Side-chain swaps in a nanobody designed against a DUF669 domain protein

The target is a DUF669 domain-containing protein from candidate phyla bacteria: MPIIVKVTEAEIQEPIPEGLYKATVIAVEESTGNFGDYLKFRFEIIDGEQKGVSRTLVASKKIKVSSTGKTSKLYGIIKALTKVEPVMDDDFDVESLKGKACQILVKNGPTKDGITYQNITDVMPL

The starting nanobody, numbered sequentially along its chain, is: QVQLVESGGGLVQPGGRLRLSCAASGFTLYYYLVQWYRQSPGTERELVAAISIELGDDDYGDSVKGRFTISRDNAKTTVYLEMNSLKPEDTATYYCSARNKKKDYWGRGTQVTVSS

The two are predicted to dock like this:
Amino acid sequence: MPIIVKVTEAEIQEPIPEGLYKATVIAVEESTGNFGDYLKFRFEIIDGEQKGVSRTLVASKKIKVSSTGKTSKLYGIIKALTKVEPVMDDDFDVESLKGKACQILVKNGPTKDGITYQNITDVMPL
Amino acid sequence: QVQLVESGGGLVQPGGRLRLSCAASGFTLYYYLVQWYRQSPGTERELVAAISIELGDDDYGDSVKGRFTISRDNAKTTVYLEMNSLKPEDTATYYCSARNKKKDYWGRGTQVTVSS
């Protein structure tokens, strides 16, 4: 018989099974960190047993390819959500991504300060 | 225990290439800003390249842009510095660091010598 106790030393989200989920972007927020400004995306799962659960994903604000041809994380997120390649050297309104649907791959992430979080490891088009 | 270890340094001819590794033991690099620095005797330490795995971003010092590439493994415990078109001016001890708001880890360094 399981004993369910409240975790009082740290706040953790209830885990969900690792895997692919259909989701929409419900928020995009700016923040500042040690590597400069970045975006925080909130995705909400839209069907199945985990409908209504949200998970976050951070990315730097850079959309451009590096000098070696690698695309940035934000470039890939925009491409998955809009299903088109971002336009080079153009401004992009990240607020326009709210409401877009995708698939998110949720996996248990590395421990941070003794707490294991679930991270979105991929954002893919539907 | 927790440590960073650089490897892959050595002696190479001008125009050659080397690949440096910065391996974390006992922790993940995912939440850290990982940086490569270099220093020659009598000079200030120079930032060579940086990567944030979590943010999906990287950057380079002007002197190595287009020649060096920073990357990481799938397990996110090792960061690489691929060095191409090496010049004598690239001769230095190369150091890897991993840091966040609370912690700052450094490796011992690995020597790169570019000489005819």

All structures and outcomes here are computed, and none has been checked by experiment.

The first mutant changes the binder's Tyr30 to Gly in CDR1, where the ring grazes the target's Lys73, Pro110 and Asn119. The swap is expected to hurt. The mutant has no reliable placement on the target, and the light contacts hardly explain why; glycine may leave the loop too flexible.

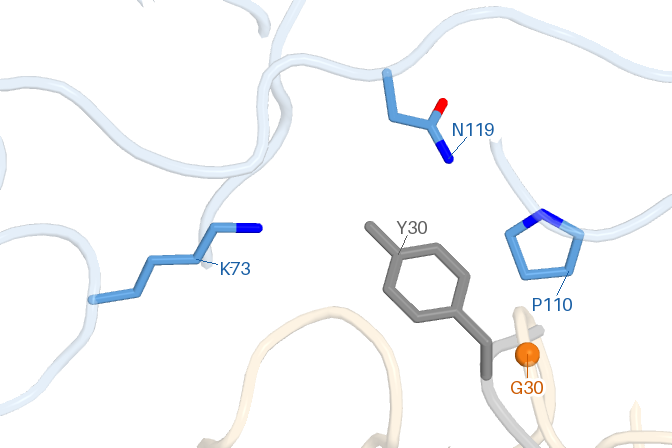
Tyr30 to Gly near Lys73, Pro110 and Asn119, with the old side chain gray, the new one orange and target residues blue. These views use one predicted model apiece and draw its polar contacts as dashes; the text goes by what most predictions agree on, which may be fewer bonds.

In CDR2, Asp57 to Glu lengthens a side chain that lies against the target's Phe35, hydrogen-bonds to Ser60 and forms a salt bridge with Lys62. This is predicted to diminish binding, and the docking becomes uncertain. The charge is unchanged, so the extra methylene probably carries the carboxylate past its partners.

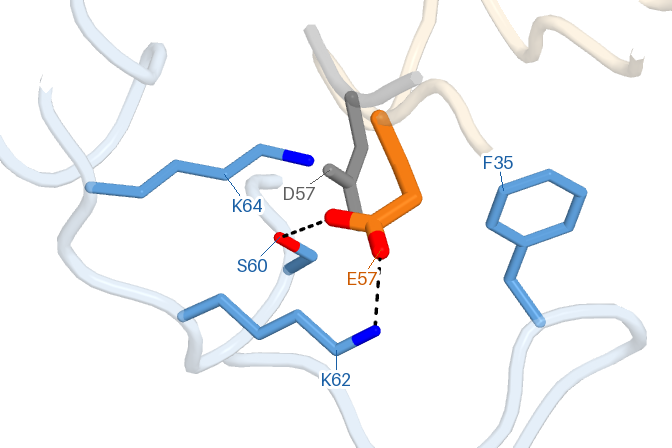
Asp57 to Glu with the target's Phe35, Ser60 and Lys62.

Ala50 to Leu enlarges a CDR2 residue that just reaches the target's Phe35. The mutant comes out behind in the prediction, with no dependable binding mode. There may be too little room beside the ring for leucine.

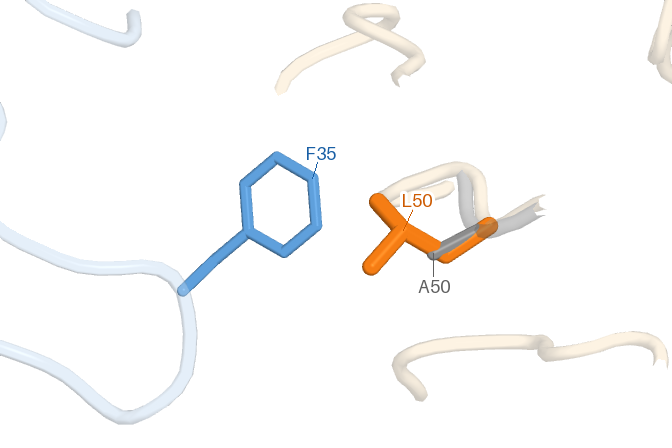
Ala50 to Leu beside the target's Phe35.

The next mutant combines Tyr31 to Arg with Asp57 to Asn. The CDR1 tyrosine rests on the target's Pro110 and Lys112, while the aspartate engages Phe35, Ser60 and Lys62. The pair is predicted to destabilize the complex, and no clear arrangement emerges. Both swaps make the binder more positive near a target lysine, and either could be responsible.

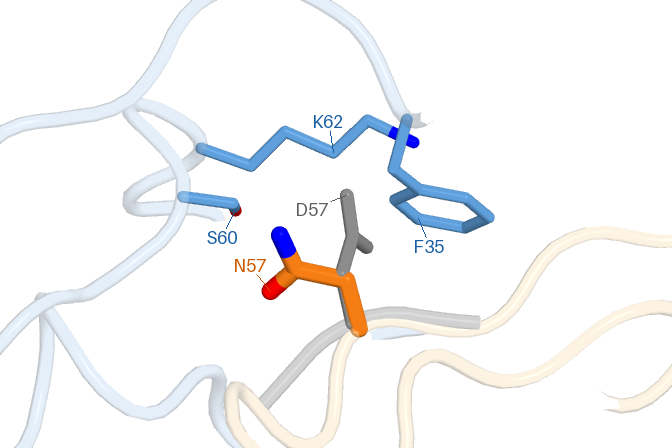
Asp57 to Asn with the target's Phe35, Ser60 and Lys62.

Leu33 to Tyr comes with Leu55 to Glu. Leu33, in CDR1, touches the target's Phe35. Leu55, in CDR2, nestles among Phe35, Tyr38, Val58 and Ala59, with a hydrogen bond between its backbone and that of Ser60. The combination is expected to hurt, and the binder's position is left unresolved. Burying a charge in that nonpolar patch is a plausible cost, as is crowding Phe35.

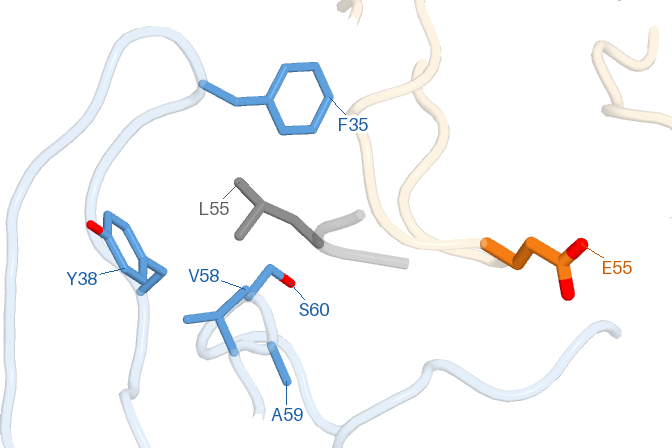
Leu55 to Glu among the target's Phe35, Tyr38, Val58, Ala59 and Ser60.

Ser52 to Thr adds a methyl group to a CDR2 residue that sits against the target's Phe35. In the prediction the mutant falls behind and cannot be placed with confidence. The fit may be too close for a branched side chain.

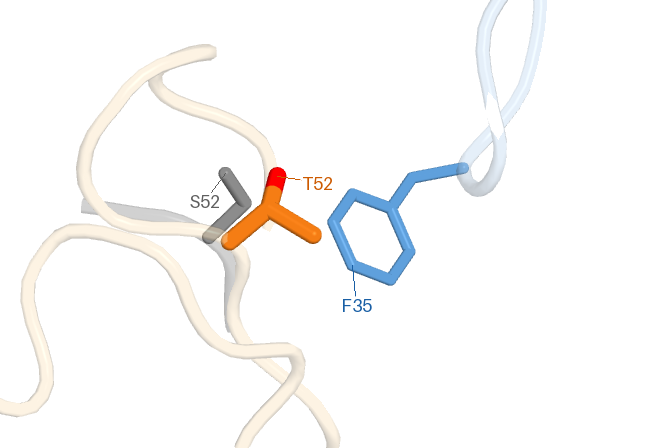
Ser52 to Thr beside the target's Phe35.

Asp57 to Asn is now made alone, at the residue that bonds to the target's Ser60 and Lys62. It is predicted to diminish binding, again without a trustworthy model of the complex. Asparagine keeps the size but cannot form the salt bridge. Taken with the glutamate mutant, this suggests that both charge and length matter.

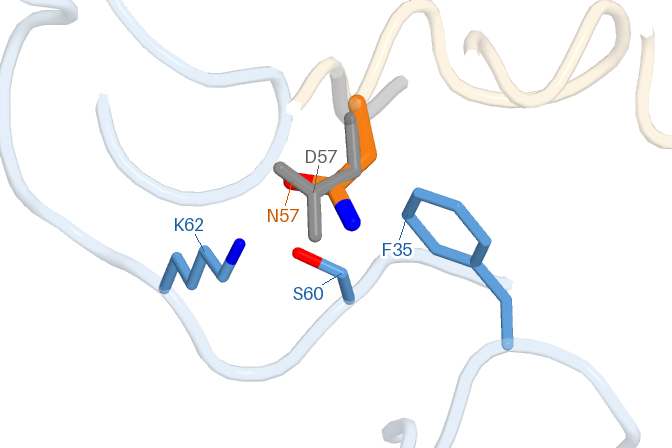
Asp57 to Asn, as a single swap, with the target's Phe35, Ser60 and Lys62.

Ser52 to Tyr puts an aromatic ring where the small serine meets the target's Phe35. The swap is predicted to destabilize the complex, and the docking is ill defined. Aromatic rings can stack, but a site that seems tight for threonine is unlikely to hold tyrosine.

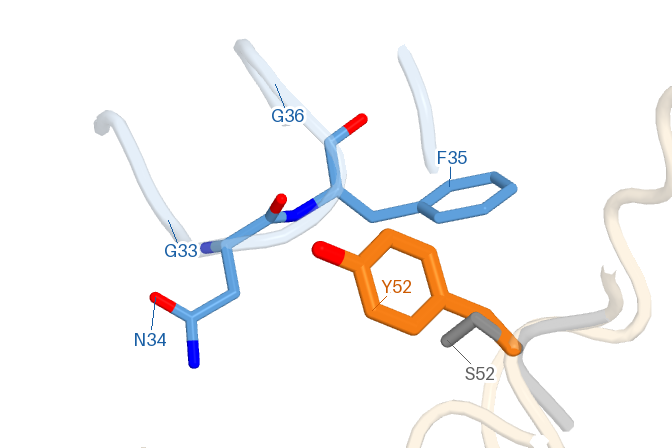
Ser52 to Tyr near the target's Gly33, Asn34, Phe35 and Gly36.

Thr28 to Pro and Leu33 to Gly alter the CDR1 residues that contact the target's Pro110 and Phe35, respectively. Together they are expected to hurt, and no convincing binding mode is found. Proline restricts a backbone and glycine loosens it, so either might disturb the loop.

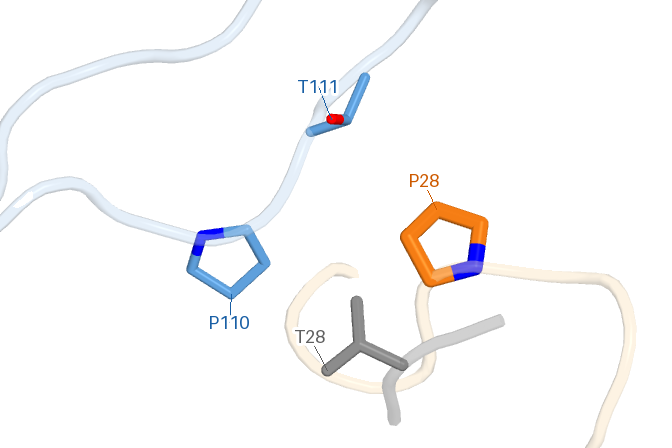
Thr28 to Pro near the target's Pro110 and Thr111.

Tyr31 to Asn and Leu55 to Asn replace the ring on the target's Pro110 and Lys112 and the leucine in the patch around Phe35 and Val58. This mutant comes out behind in the prediction, its placement uncertain. Small amides probably cannot supply the same nonpolar surface, though the two effects cannot be separated.

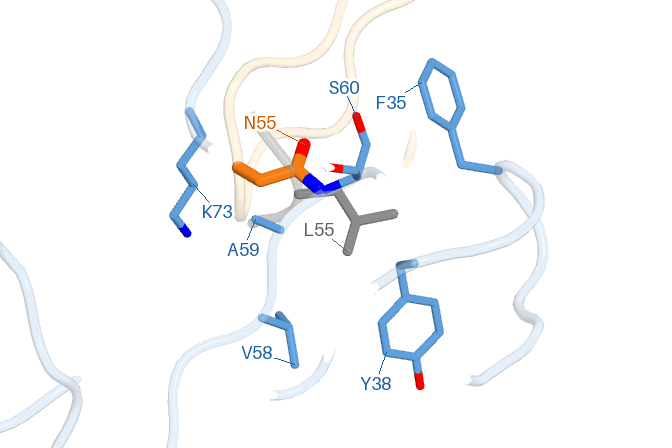
Leu55 to Asn with the target's Phe35, Tyr38, Val58, Ala59 and Ser60.

Thr28 to Ser and Leu33 to Ala shrink the side chains that meet the target's Pro110 and Phe35. The pair is predicted to boost binding and is carried forward. Ser28 keeps the proline contact, while Ala33 only brushes Phe35. Elsewhere, the binder's Ala50 now sits against Phe35, and in CDR3 Asn100 makes a backbone hydrogen bond to the target's Asn34 and Lys103 forms a salt bridge with Asp113. Less bulk may let the binder settle closer, but neither swap can be credited alone.

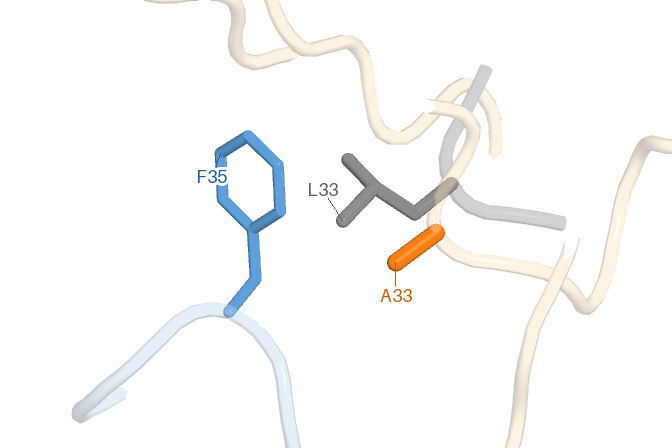
Leu33 to Ala beside the target's Phe35.

On this new background, Asn100 to Asp changes the CDR3 residue that has the backbone hydrogen bond to the target's Asn34. The swap is expected to help, and the mutant becomes the best design so far. Asp100 keeps that bond and adds a salt bridge with the target's Lys112. The likely benefit is a complementary charge gained with almost no change in shape.

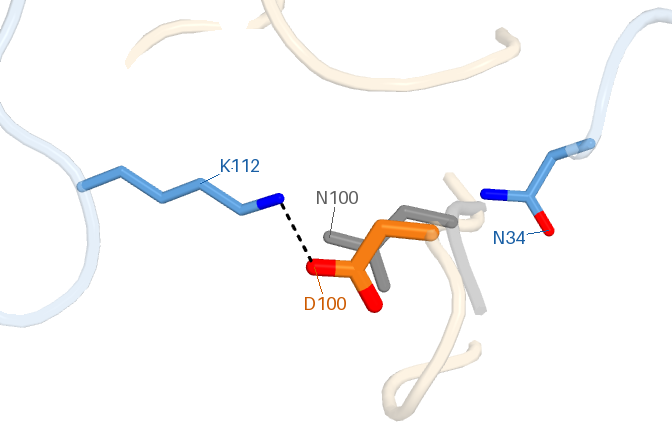
Asn100 to Asp with the target's Asn34 and Lys112.

Leu55 to His is paired with Asp58 to Glu in CDR2. The leucine fills the nonpolar patch and adjoins the target's Ser60, and the aspartate has a backbone hydrogen bond to Lys62. The mutant is predicted to destabilize the complex severely, leaving no reliable docking. A polar imidazole probably suits the patch poorly, although the longer acid may contribute.

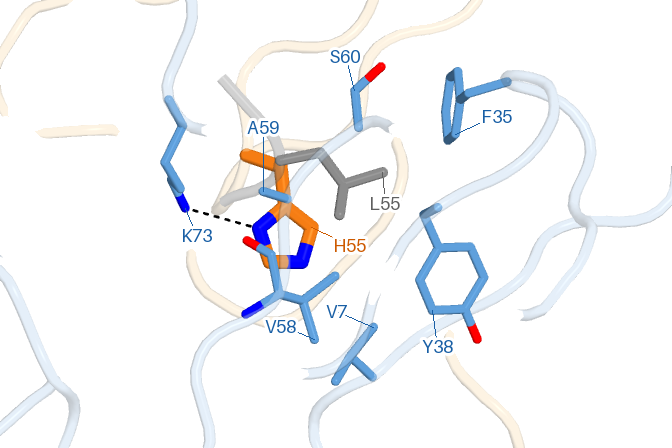
Leu55 to His among the target's Phe35, Tyr38, Val58, Ala59 and Ser60.

Leu55 to Arg changes only the residue cradled by the target's Phe35, Tyr38, Val58, Ala59 and Ser60. It comes out far behind in the prediction, with the binder's position undefined. This swap isolates position 55, and like the glutamate, asparagine and histidine mutants it suggests a need for a compact hydrophobic side chain.

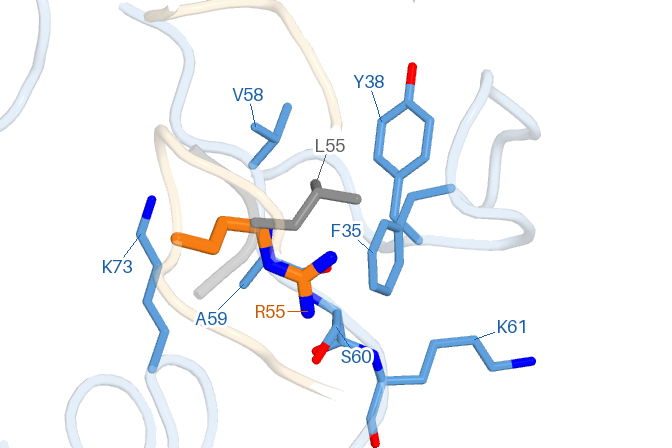
Leu55 to Arg with the target's Phe35, Tyr38, Val58, Ser60 and Lys73.

Gly56 to Asp adds a side chain where CDR2 makes only glancing contact with the target's Lys73. The swap is predicted to stabilize the complex and is kept. Asp56 lies against Lys73, the binder's Ala33 closes on Phe35, and its Arg99 meets Asn34. No salt bridge to Lys73 appears, so added contact and general charge attraction are the more likely reasons.

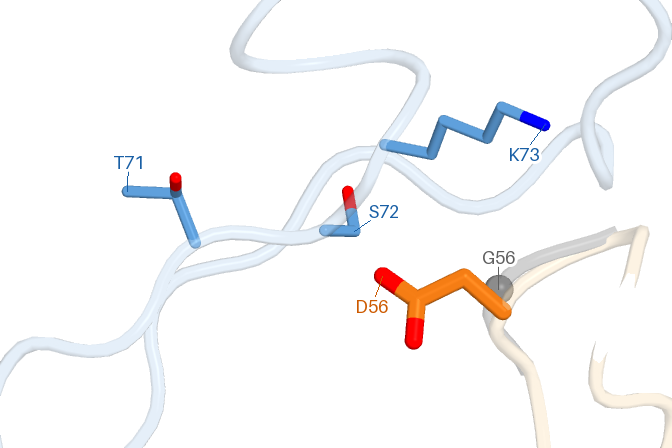
Gly56 to Asp near the target's Thr71, Ser72 and Lys73.

In CDR3, Arg99 to Lys accompanies Lys103 to His. The arginine touches the target's Asn34, and the lysine is salt-bridged to Asp113. The mutant comes out ahead in the prediction, and both swaps are retained. Lys99 still contacts Asn34, but His103 hardly reaches Asp113, so these contacts do not explain the gain. The binder's Lys102 pairs with Asp113 in this design, which may make Lys103 dispensable.

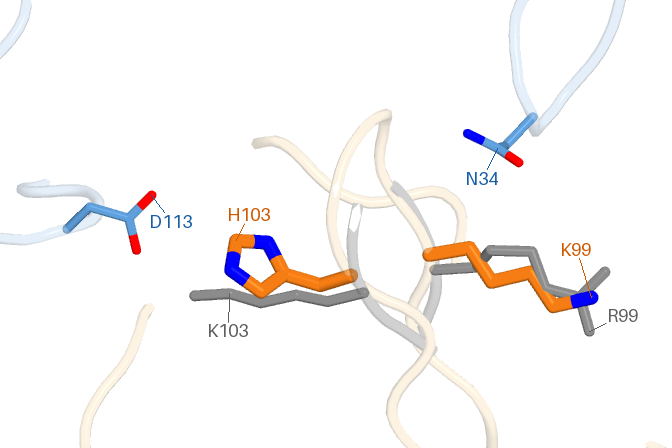
Arg99 to Lys and Lys103 to His with the target's Asn34 and Asp113.

Tyr31 to Glu replaces a residue that by now lies against the target's Pro110, Lys112 and Tyr117 and hydrogen-bonds to Asn119 and the Pro110 backbone. The swap is predicted to diminish binding sharply. Glu31 forms a salt bridge with Lys112, but the tyrosine's other contacts disappear, and the binder's Leu55 loses its packing against Ser60. An ion pair seems a poor exchange for a fitted ring and its hydrogen bonds.

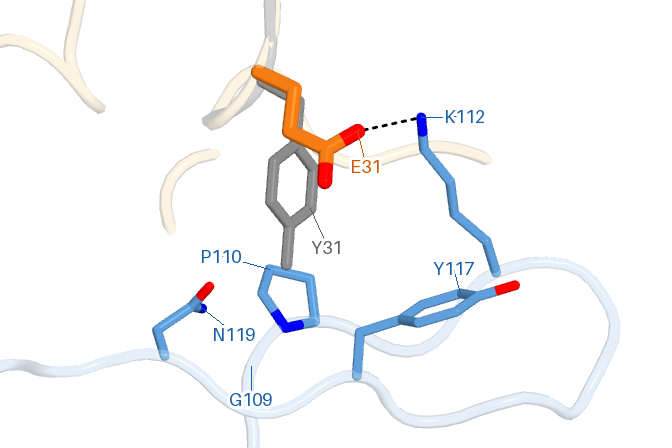
Tyr31 to Glu with the target's Pro110, Lys112, Tyr117 and Asn119.

Ser52 to Gly and Asp58 to Arg change the residue against the target's Phe35 and the one with a backbone hydrogen bond to Lys62. They are expected to hurt greatly, and the complex can no longer be modelled with confidence. Glycine may give up contact with the ring, and arginine may repel the lysine; their shares are unknown.

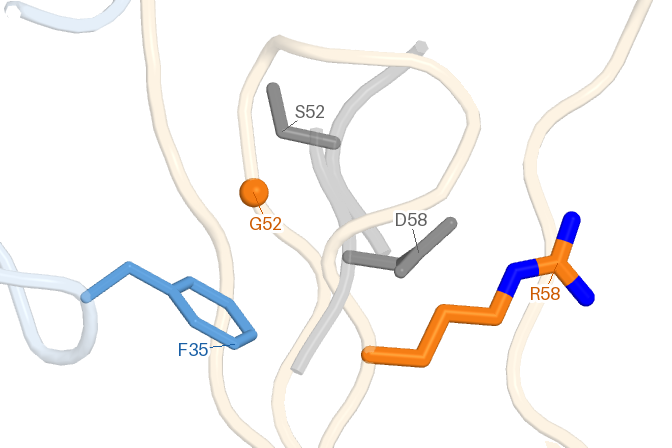
Ser52 to Gly and Asp58 to Arg, with the target's Phe35.

The best design overall carries Thr28 to Ser, Leu33 to Ala, Gly56 to Asp, Arg99 to Lys, Asn100 to Asp and Lys103 to His. It comes out far ahead of the start in the prediction, with a confidently modelled interface. Its sequence is: QVQLVESGGGLVQPGGRLRLSCAASGFSLYYYAVQWYRQSPGTERELVAAISIELDDDDYGDSVKGRFTISRDNAKTTVYLEMNSLKPEDTATYYCSAKDKKHDYWGRGTQVTVSS

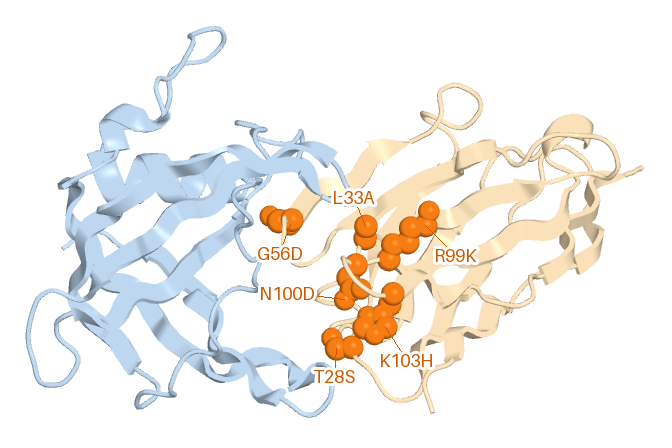
The final complex, with the target pale blue, the binder pale orange and side chains that differ from the start as orange spheres.

The predictions favor a binder built around two patches on this target. At the target's Phe35, they favor leucine at binder position 55, reaching also to Tyr38, Val58 and Ala59, with small residues beside the ring: Ala33, Ala50 and Ser52. At the target's Pro110, they favor Tyr31 for both its ring and its hydrogen bonds, supported by Tyr30 and Ser28.

Around these patches, the predictions favor short acidic side chains facing the target's lysines: Asp57 at Lys62, Asp56 at Lys73 and Asp100 at Lys112. The binder's Lys102 supplies the opposite charge for the target's Asp113. They disfavor polar or charged residues at position 55, extra bulk at 50 or 52, glycine at 30, lengthening or neutralizing Asp57, and trading Tyr31 for a salt bridge.